Minibinder design against a PIN domain-containing protein from Candidatus Gottesmanbacteria

The covered surface of this PIN domain-containing protein is made of a lysine-bearing loop near the N-terminus, an acidic helix end with the loop after it, and a serine-containing stretch running from another helix into a strand. An 80-residue helical minibinder meets it with helices 3 and 4. All structures and outcomes here are computed, and none has been tested experimentally.

Target sequence: MMIISGKKYLLDTNILVYSQDKKSAKHKRTLEIIDDLEEKASTIFLTVQNLLEYSAVFSRHFKISKKEIAKDLDLFSQRSNLRVLYPNEAVFKSFISLMNSEPKIYVYDLFLVAYMKTYKIKTIISDDTDFEEIKDIEVLNPF

Starting binder: MPPSIREYEEFFEFVEENPEFLRQIAREPDGRERLAEIYRFFRRYHKYLIENGADPERAAQVRELLRQILDLLMEIHERQ

Predicted starting complex, target first:
């Protein structure tokens, strides 16, 4: 799959984690896809949910201080091709609708899809196969 | 050869003084490719400004220009 200039991409939490975890087997490849997004002048979307999940992983599993995690979040927000999406009433209503239509999908994944539908983002960069089962969502697995 | 600092400043000021320039490029048949090149040009300028730290106001202005270019690229993609 190819990165397309001007196409909107949502970045799954795991990809963000791999980008900051030098010991991950997926680290190097993750940096390559992020570099390609930048080179293609493509916008990367993250949600507040992704950032909270990232923070929980690094605080609880990697034992990184909240002060250091906050610096990472601030740096992410400063990147020219990265935008943070906030929840709103439309996202919540979309989430409720998805819970009714996709009863087998994990609710945190459905909430990300609710953001995607609300903000008209059709592609998620992820290695999670659950997203492949969701109608009208494209999955770009870089691995 | 990479652009000199003067070349970055001159093109930035040109774009700022000519607010329809980028949108005109967006309407051209190769507008996506040309805007991506302009994005990469100003990304290098932004990186230089951040690394040197001397002009945070210009760095913020260039960051905003980069976001505008990305918005135009998304508009082009949505039309296609």

Each mutant is made from, and compared with, the best design so far, called the incumbent. Replacements are always in the binder, and the residues they contact are the target's.

D71Y/H77W changes two residues of helix 4: D71 forms a salt bridge with target R83, and H77 rests against G6 and K7. The predicted affinity falls far below the incumbent's. The mutant has no reliable placement on the target. Lost charge pairing or excess bulk could be responsible, but the two replacements cannot be separated here.

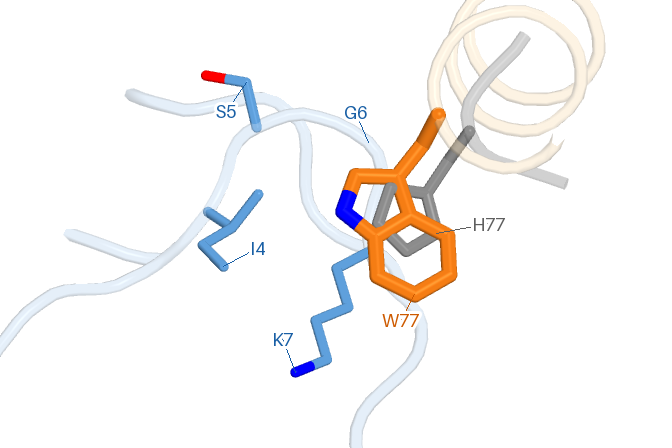
H77W beside target I4, S5, G6 and K7, with the old side chain gray, the new one orange and target residues blue. The close-ups each come from a single predicted structure, whose polar contacts are dashed; a bond that most other predictions lack is treated as absent in the text.

M74Y/E78I also lies in helix 4, where M74 nestles among target G6, K8, T43 and F45, and E78 grazes K8. This mutant is predicted to be a much weaker binder, and its position on the target is uncertain. A rigid tyrosine may not fit where flexible methionine does, and isoleucine removes a negative charge near a lysine.

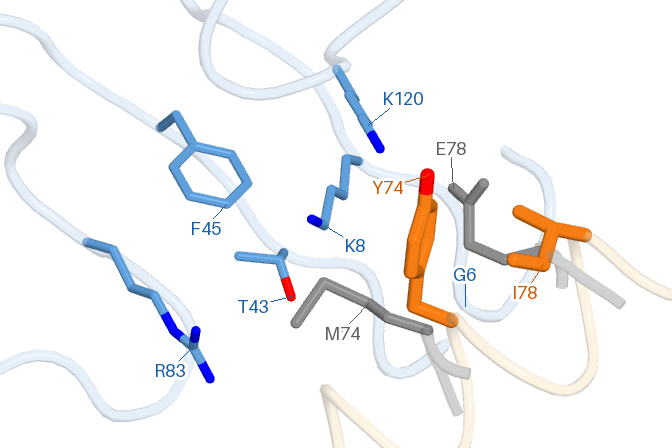
M74Y/E78I with target G6, K8, T43, F45, R83 and K120.

L66M replaces a helix 4 leucine that leans on target S80. Modelled binding is on par with the incumbent, which stays. Methionine keeps that contact, although binder Y39 no longer lies against E38. Either hydrophobic side chain seems adequate.

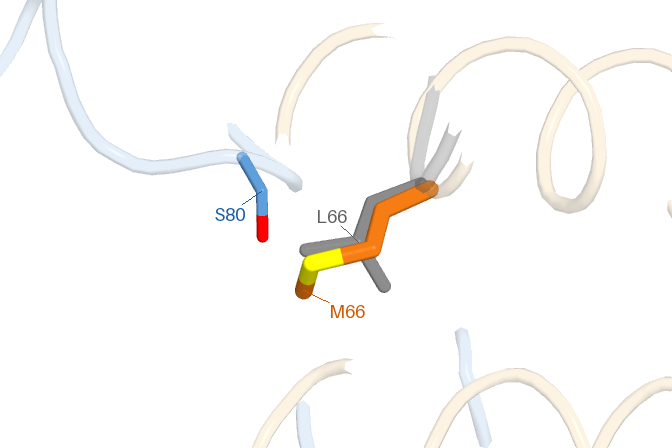
L66M next to target S80.

D71W alone replaces the aspartate paired with target R83. It is expected to bind far more loosely, and no dependable complex emerges. This suggests that the arginine is better served by a small acidic partner than a large ring, and that the change at 71 could account for the D71Y/H77W result.

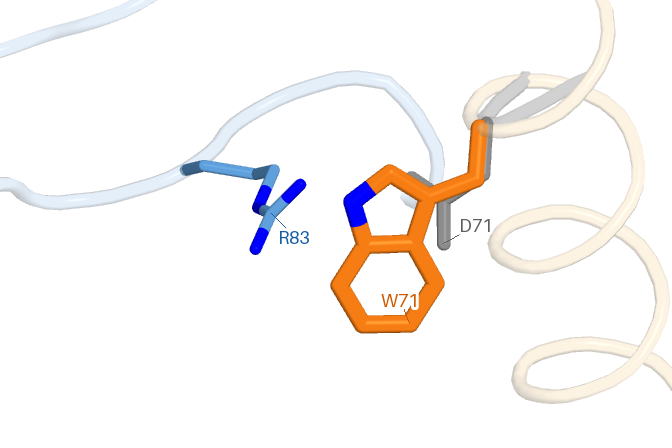
D71W next to target R83.

Y39K replaces a helix 3 tyrosine that hydrogen-bonds to target E38 and S80 and lies against E38 and A41. Its computed affinity trails the incumbent's by a wide margin, with no trustworthy binding arrangement. Lysine might seem a good partner for E38, but it probably cannot fill the space beside A41 as a ring does.

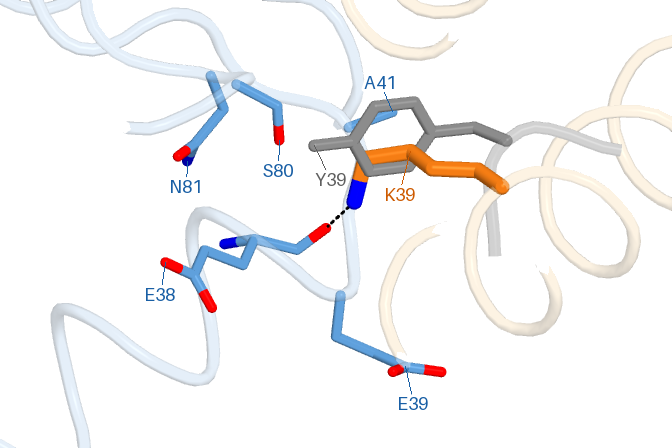
Y39K with target E38, E39, A41, S80 and N81.

Y39F/H46E removes the hydroxyl of that tyrosine and replaces a helix 3 histidine with no lasting target contact. The mutant is predicted to be a stronger binder and becomes the incumbent. F39 keeps the contact with A41, while E46 now hydrogen-bonds to S80. Binder K47 gains a salt bridge with E38, and R63 settles against S80. Binder R43 loses its bond to the E38 backbone and its salt bridge with E39, and approaches the like-charged R79. The ring may suffice at 39 when other residues serve the polar groups, though neither replacement is tested alone.

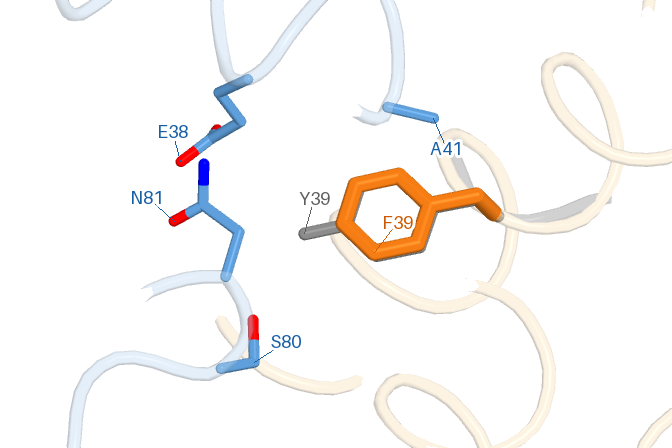
Y39F with target E38, A41, S80 and N81.

F39L/R63Y changes the phenylalanine on target A41 and a helix 4 arginine that bonds to the backbone of S77 and Q78 and touches Q78 and S80. Predicted binding is much looser, and the mutant cannot be placed with confidence. Leucine may underfill the ring's space, or tyrosine may suit the backbone carbonyls less well than a flexible, positive side chain.

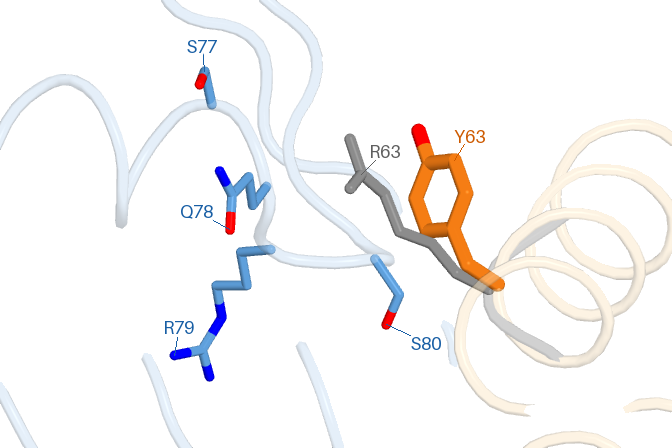
R63Y, overlaid on the earlier design's pose, with target S77, Q78, R79 and S80.

A36V/M74I changes a helix 3 alanine that only brushes target S5 and A41, and the methionine among G6, K8, T43 and F45. The pair is expected to bind more tightly and is carried forward. V36 now sits against A41, while I74 keeps G6 and K8 but gives up T43 and F45. Valine plausibly fills a small gap, although the gain cannot be assigned to either replacement.

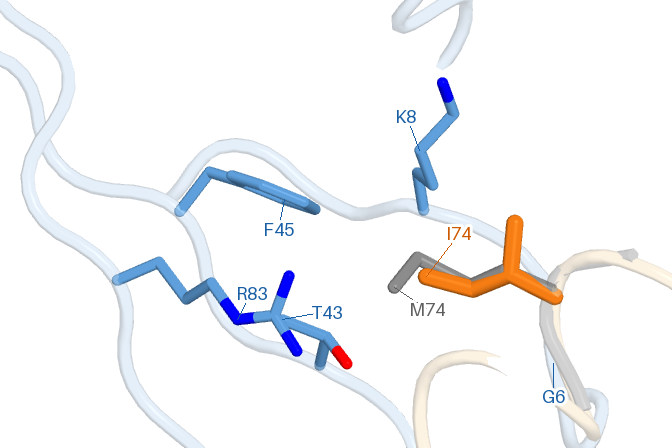
M74I with target G6, K8, T43, F45 and R83.

L70Q/H77D replaces the helix 4 leucine against target A41 and N81, and the histidine against G6 and K7. Predicted affinity is far below the incumbent's, and no convincing complex forms. Glutamine may be too polar to bury beside A41, and aspartate, despite the nearby lysine, may cover the loop poorly.

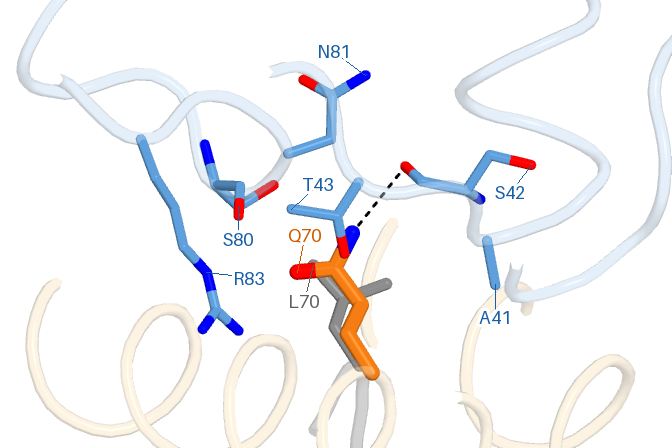
L70Q with target A41, S42, T43, S80, N81 and R83.

R67E/E78I changes a helix 4 arginine that hydrogen-bonds to the backbone of target S77, R79, S80 and L82, and to R83 through its own backbone. It also replaces E78, which by now forms a salt bridge with K8. This is a much weaker binder in the prediction, with no settled position. Glutamate cannot donate hydrogen bonds to carbonyls and may repel them, while isoleucine cannot pair with K8. Either could explain the drop.

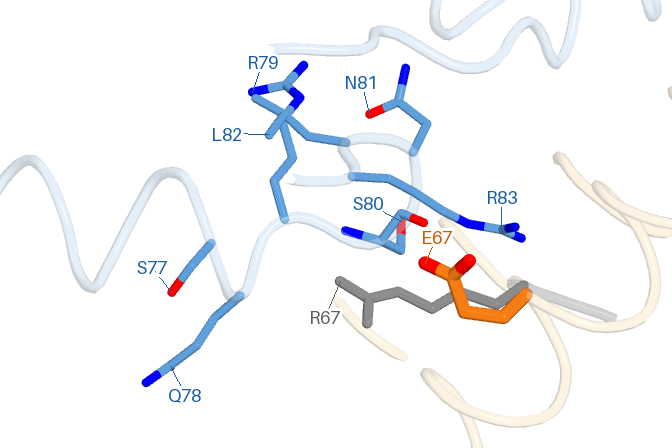
R67E, overlaid on the earlier design's pose, with the target stretch from S77 to R83.

R44D reverses the charge of a helix 3 residue with no persistent target contact. Modelled binding is tighter, and the mutant becomes the incumbent. D44 makes no steady contact either, but binder R43 regains its salt bridge with E39, while R67 loses its bond to the L82 backbone. The effect appears indirect: an acid among binder R40, R43 and K47 may ease their mutual repulsion and help position R43.

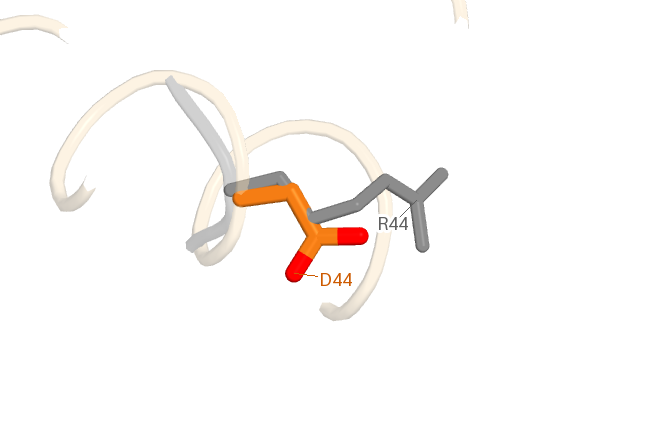
R44D, with no target residue near enough to be drawn.

R63K replaces the arginine that now simply rests on target S80. It is expected to bind just like the incumbent and is not kept. K63 touches Q78 and bonds to its backbone, while binder L66 leaves S80 and R67 loses its bond to the R79 backbone. The gains and losses seem to cancel.

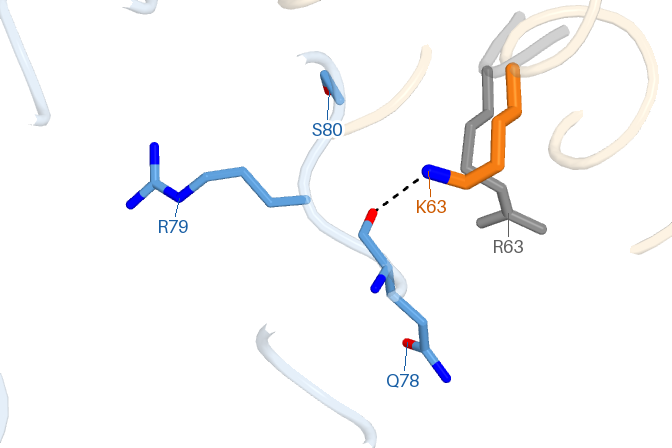
R63K with target Q78, R79 and S80.

F21Y/K47R changes a helix 2 residue without steady target contact and the helix 3 lysine paired with target E38. Computed affinity about equals the incumbent's, so neither replacement is retained. Y21 stays out of the interface, R47 keeps the salt bridge, and binder R63 adds contacts with S77 and Q78. Either basic residue apparently serves at 47.

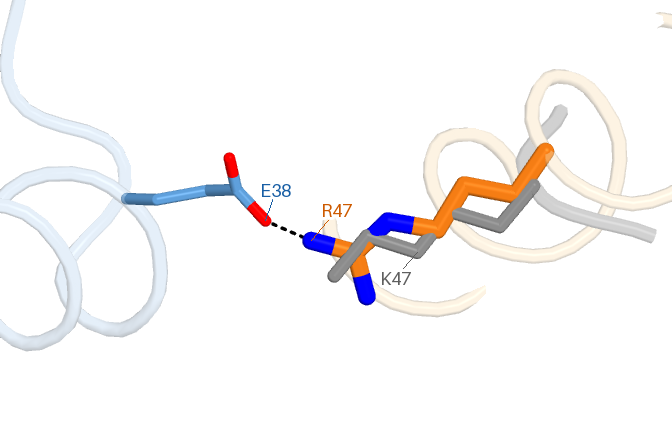
K47R next to target E38.

R63K/L65I changes the arginine on target S80 and a helix 4 leucine with no regular target contact. It is predicted to be an equally effective binder, and the incumbent stands. K63 again bonds to the Q78 backbone, and I65 makes no steady contact. Binder F39 gains S80, while the contacts of V36 with A41, L66 with S80 and R67 with R79 lapse. These small shifts appear to matter little overall.

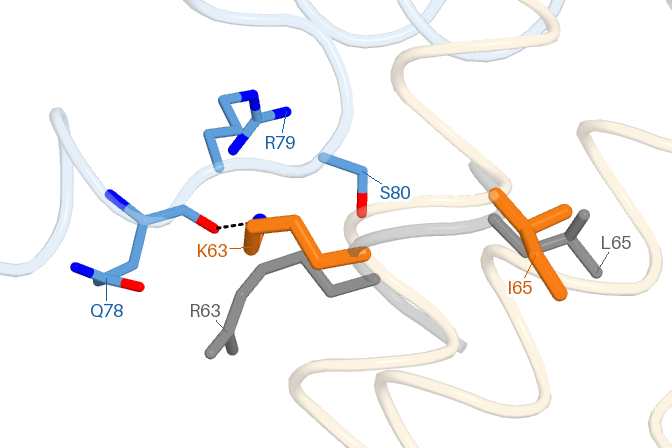
R63K/L65I with target Q78, R79 and S80.

I5L/R63K combines the same replacement beside target S80 with one in helix 1, at a residue outside the interface. Predicted binding is level with the incumbent, which remains. K63 bonds to the Q78 backbone, with the same losses at binder L66 and R67 as for R63K alone. L5 stays clear of the target and seems neutral.

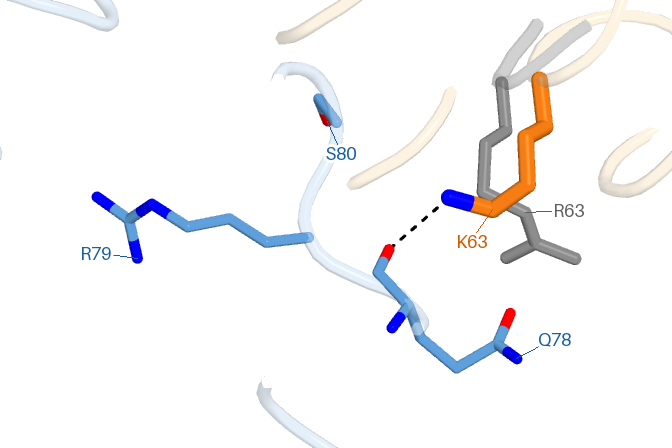
R63K with target Q78, R79 and S80.

R63K/R67N changes the arginine on target S80 and the one bonded to the R79 backbone. The mutant is expected to bind about as well as the incumbent and is not adopted. K63 bonds to the backbone of both Q78 and R79, and N67 keeps the main-chain bond to R83. Binder F39 gains S80 and N81, and R43 also reaches S80. Arginine at 67 thus looks dispensable, at least when K63 takes over R79.

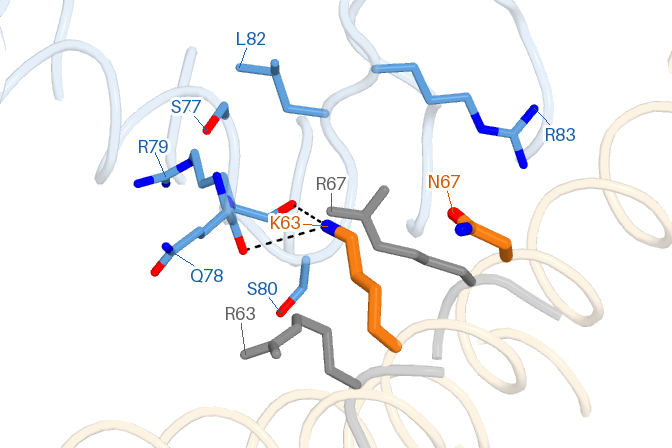
R63K/R67N with target S77, Q78, R79, S80, L82 and R83.

I74V/H77R replaces the isoleucine against target G6 and K8, and the histidine against G6 and K7. Its predicted affinity lags far behind, and its placement is unreliable. Valine may be too short to reach the loop, or arginine may be repelled by the loop's lysines.

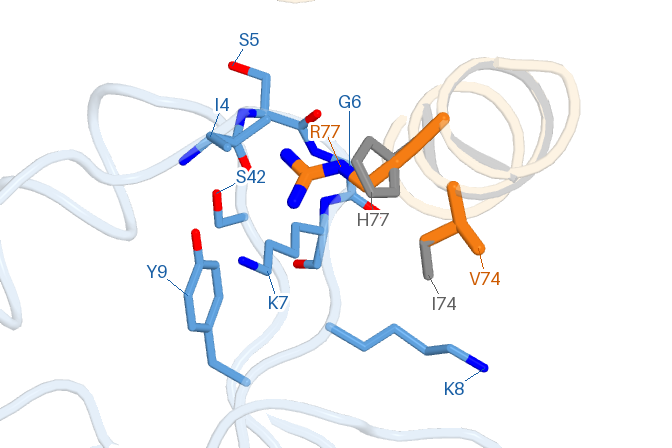
I74V/H77R, overlaid on the earlier design's pose, with target I4 to Y9 and S42.

E78S alone replaces the glutamate paired with target K8. It is modelled as a much weaker binder, with no dependable complex. Serine is short and uncharged, so the lost salt bridge is the likely cause. Losing this acid may also explain the results for both mutants containing E78I.

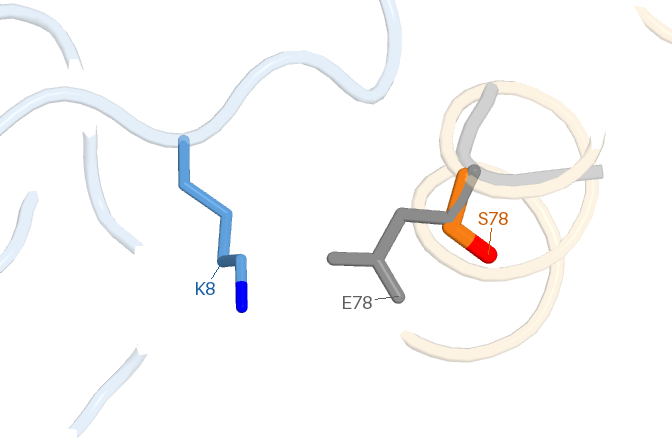
E78S, overlaid on the earlier design's pose, next to target K8.

R40H/R43H changes two helix 3 arginines: R40 pairs with target E39 and bonds to its backbone, and R43 lies against E38 and pairs with both glutamates. Predicted binding is far looser, although a bound arrangement persists. H40 touches E39 and keeps the backbone bond, and H43 touches and hydrogen-bonds to E38, but their salt bridges are gone and binder F39 loses contact with E38. New contacts from binder R63 to Q78 and R67 to L82 do not make up for this. Mostly neutral histidines probably cannot supply the charge this acidic patch favors.

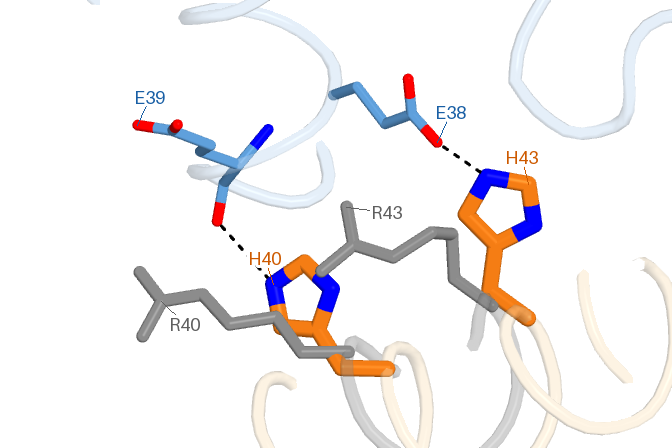
R40H/R43H with target E38 and E39.

The best design overall carries A36V/Y39F/R44D/H46E/M74I. It is predicted to bind far better than the starting design, with a confidently modelled interface.

Final binder: MPPSIREYEEFFEFVEENPEFLRQIAREPDGRERLVEIFRFFRDYEKYLIENGADPERAAQVRELLRQILDLLIEIHERQ

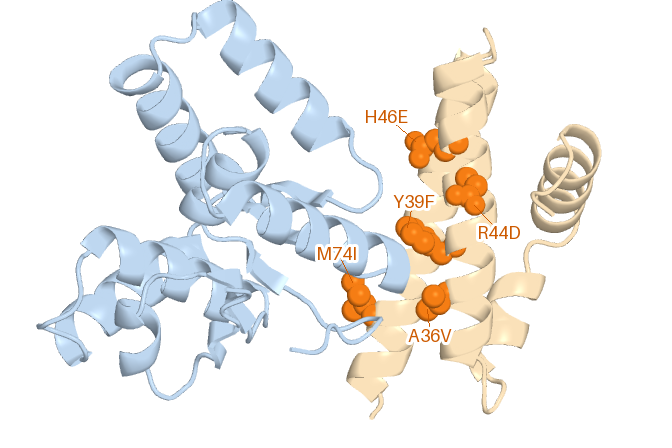
The final complex, with the target pale blue, the binder pale orange and side chains that differ from the start as orange spheres.

The predictions favor a binder that matches this target's charges around a small hydrophobic center. Target E38 and E39 call for positive side chains: arginines at binder 40 and 43, and lysine or arginine at 47. Target R83 and K8 call for acids, D71 and E78, each supported by a single replacement. Around target A41, the favored set is V36, an aromatic ring at 39 and L70, with E46 bonding to nearby S80. I74 and H77 cover the loop from G6 to K8, though evidence for these and for V36, E46 and L70 comes only from paired replacements. Aspartate is favored at 44 despite having no steady target contact.

There is more latitude along the target stretch from S77 to S80, where lysine at binder 63, methionine at 66 and, alongside K63, asparagine at 67 are all tolerated. The predictions argue against large rings at 71, lysine at 39, losing the acid at 78 and exchanging both arginines at 40 and 43 for histidine.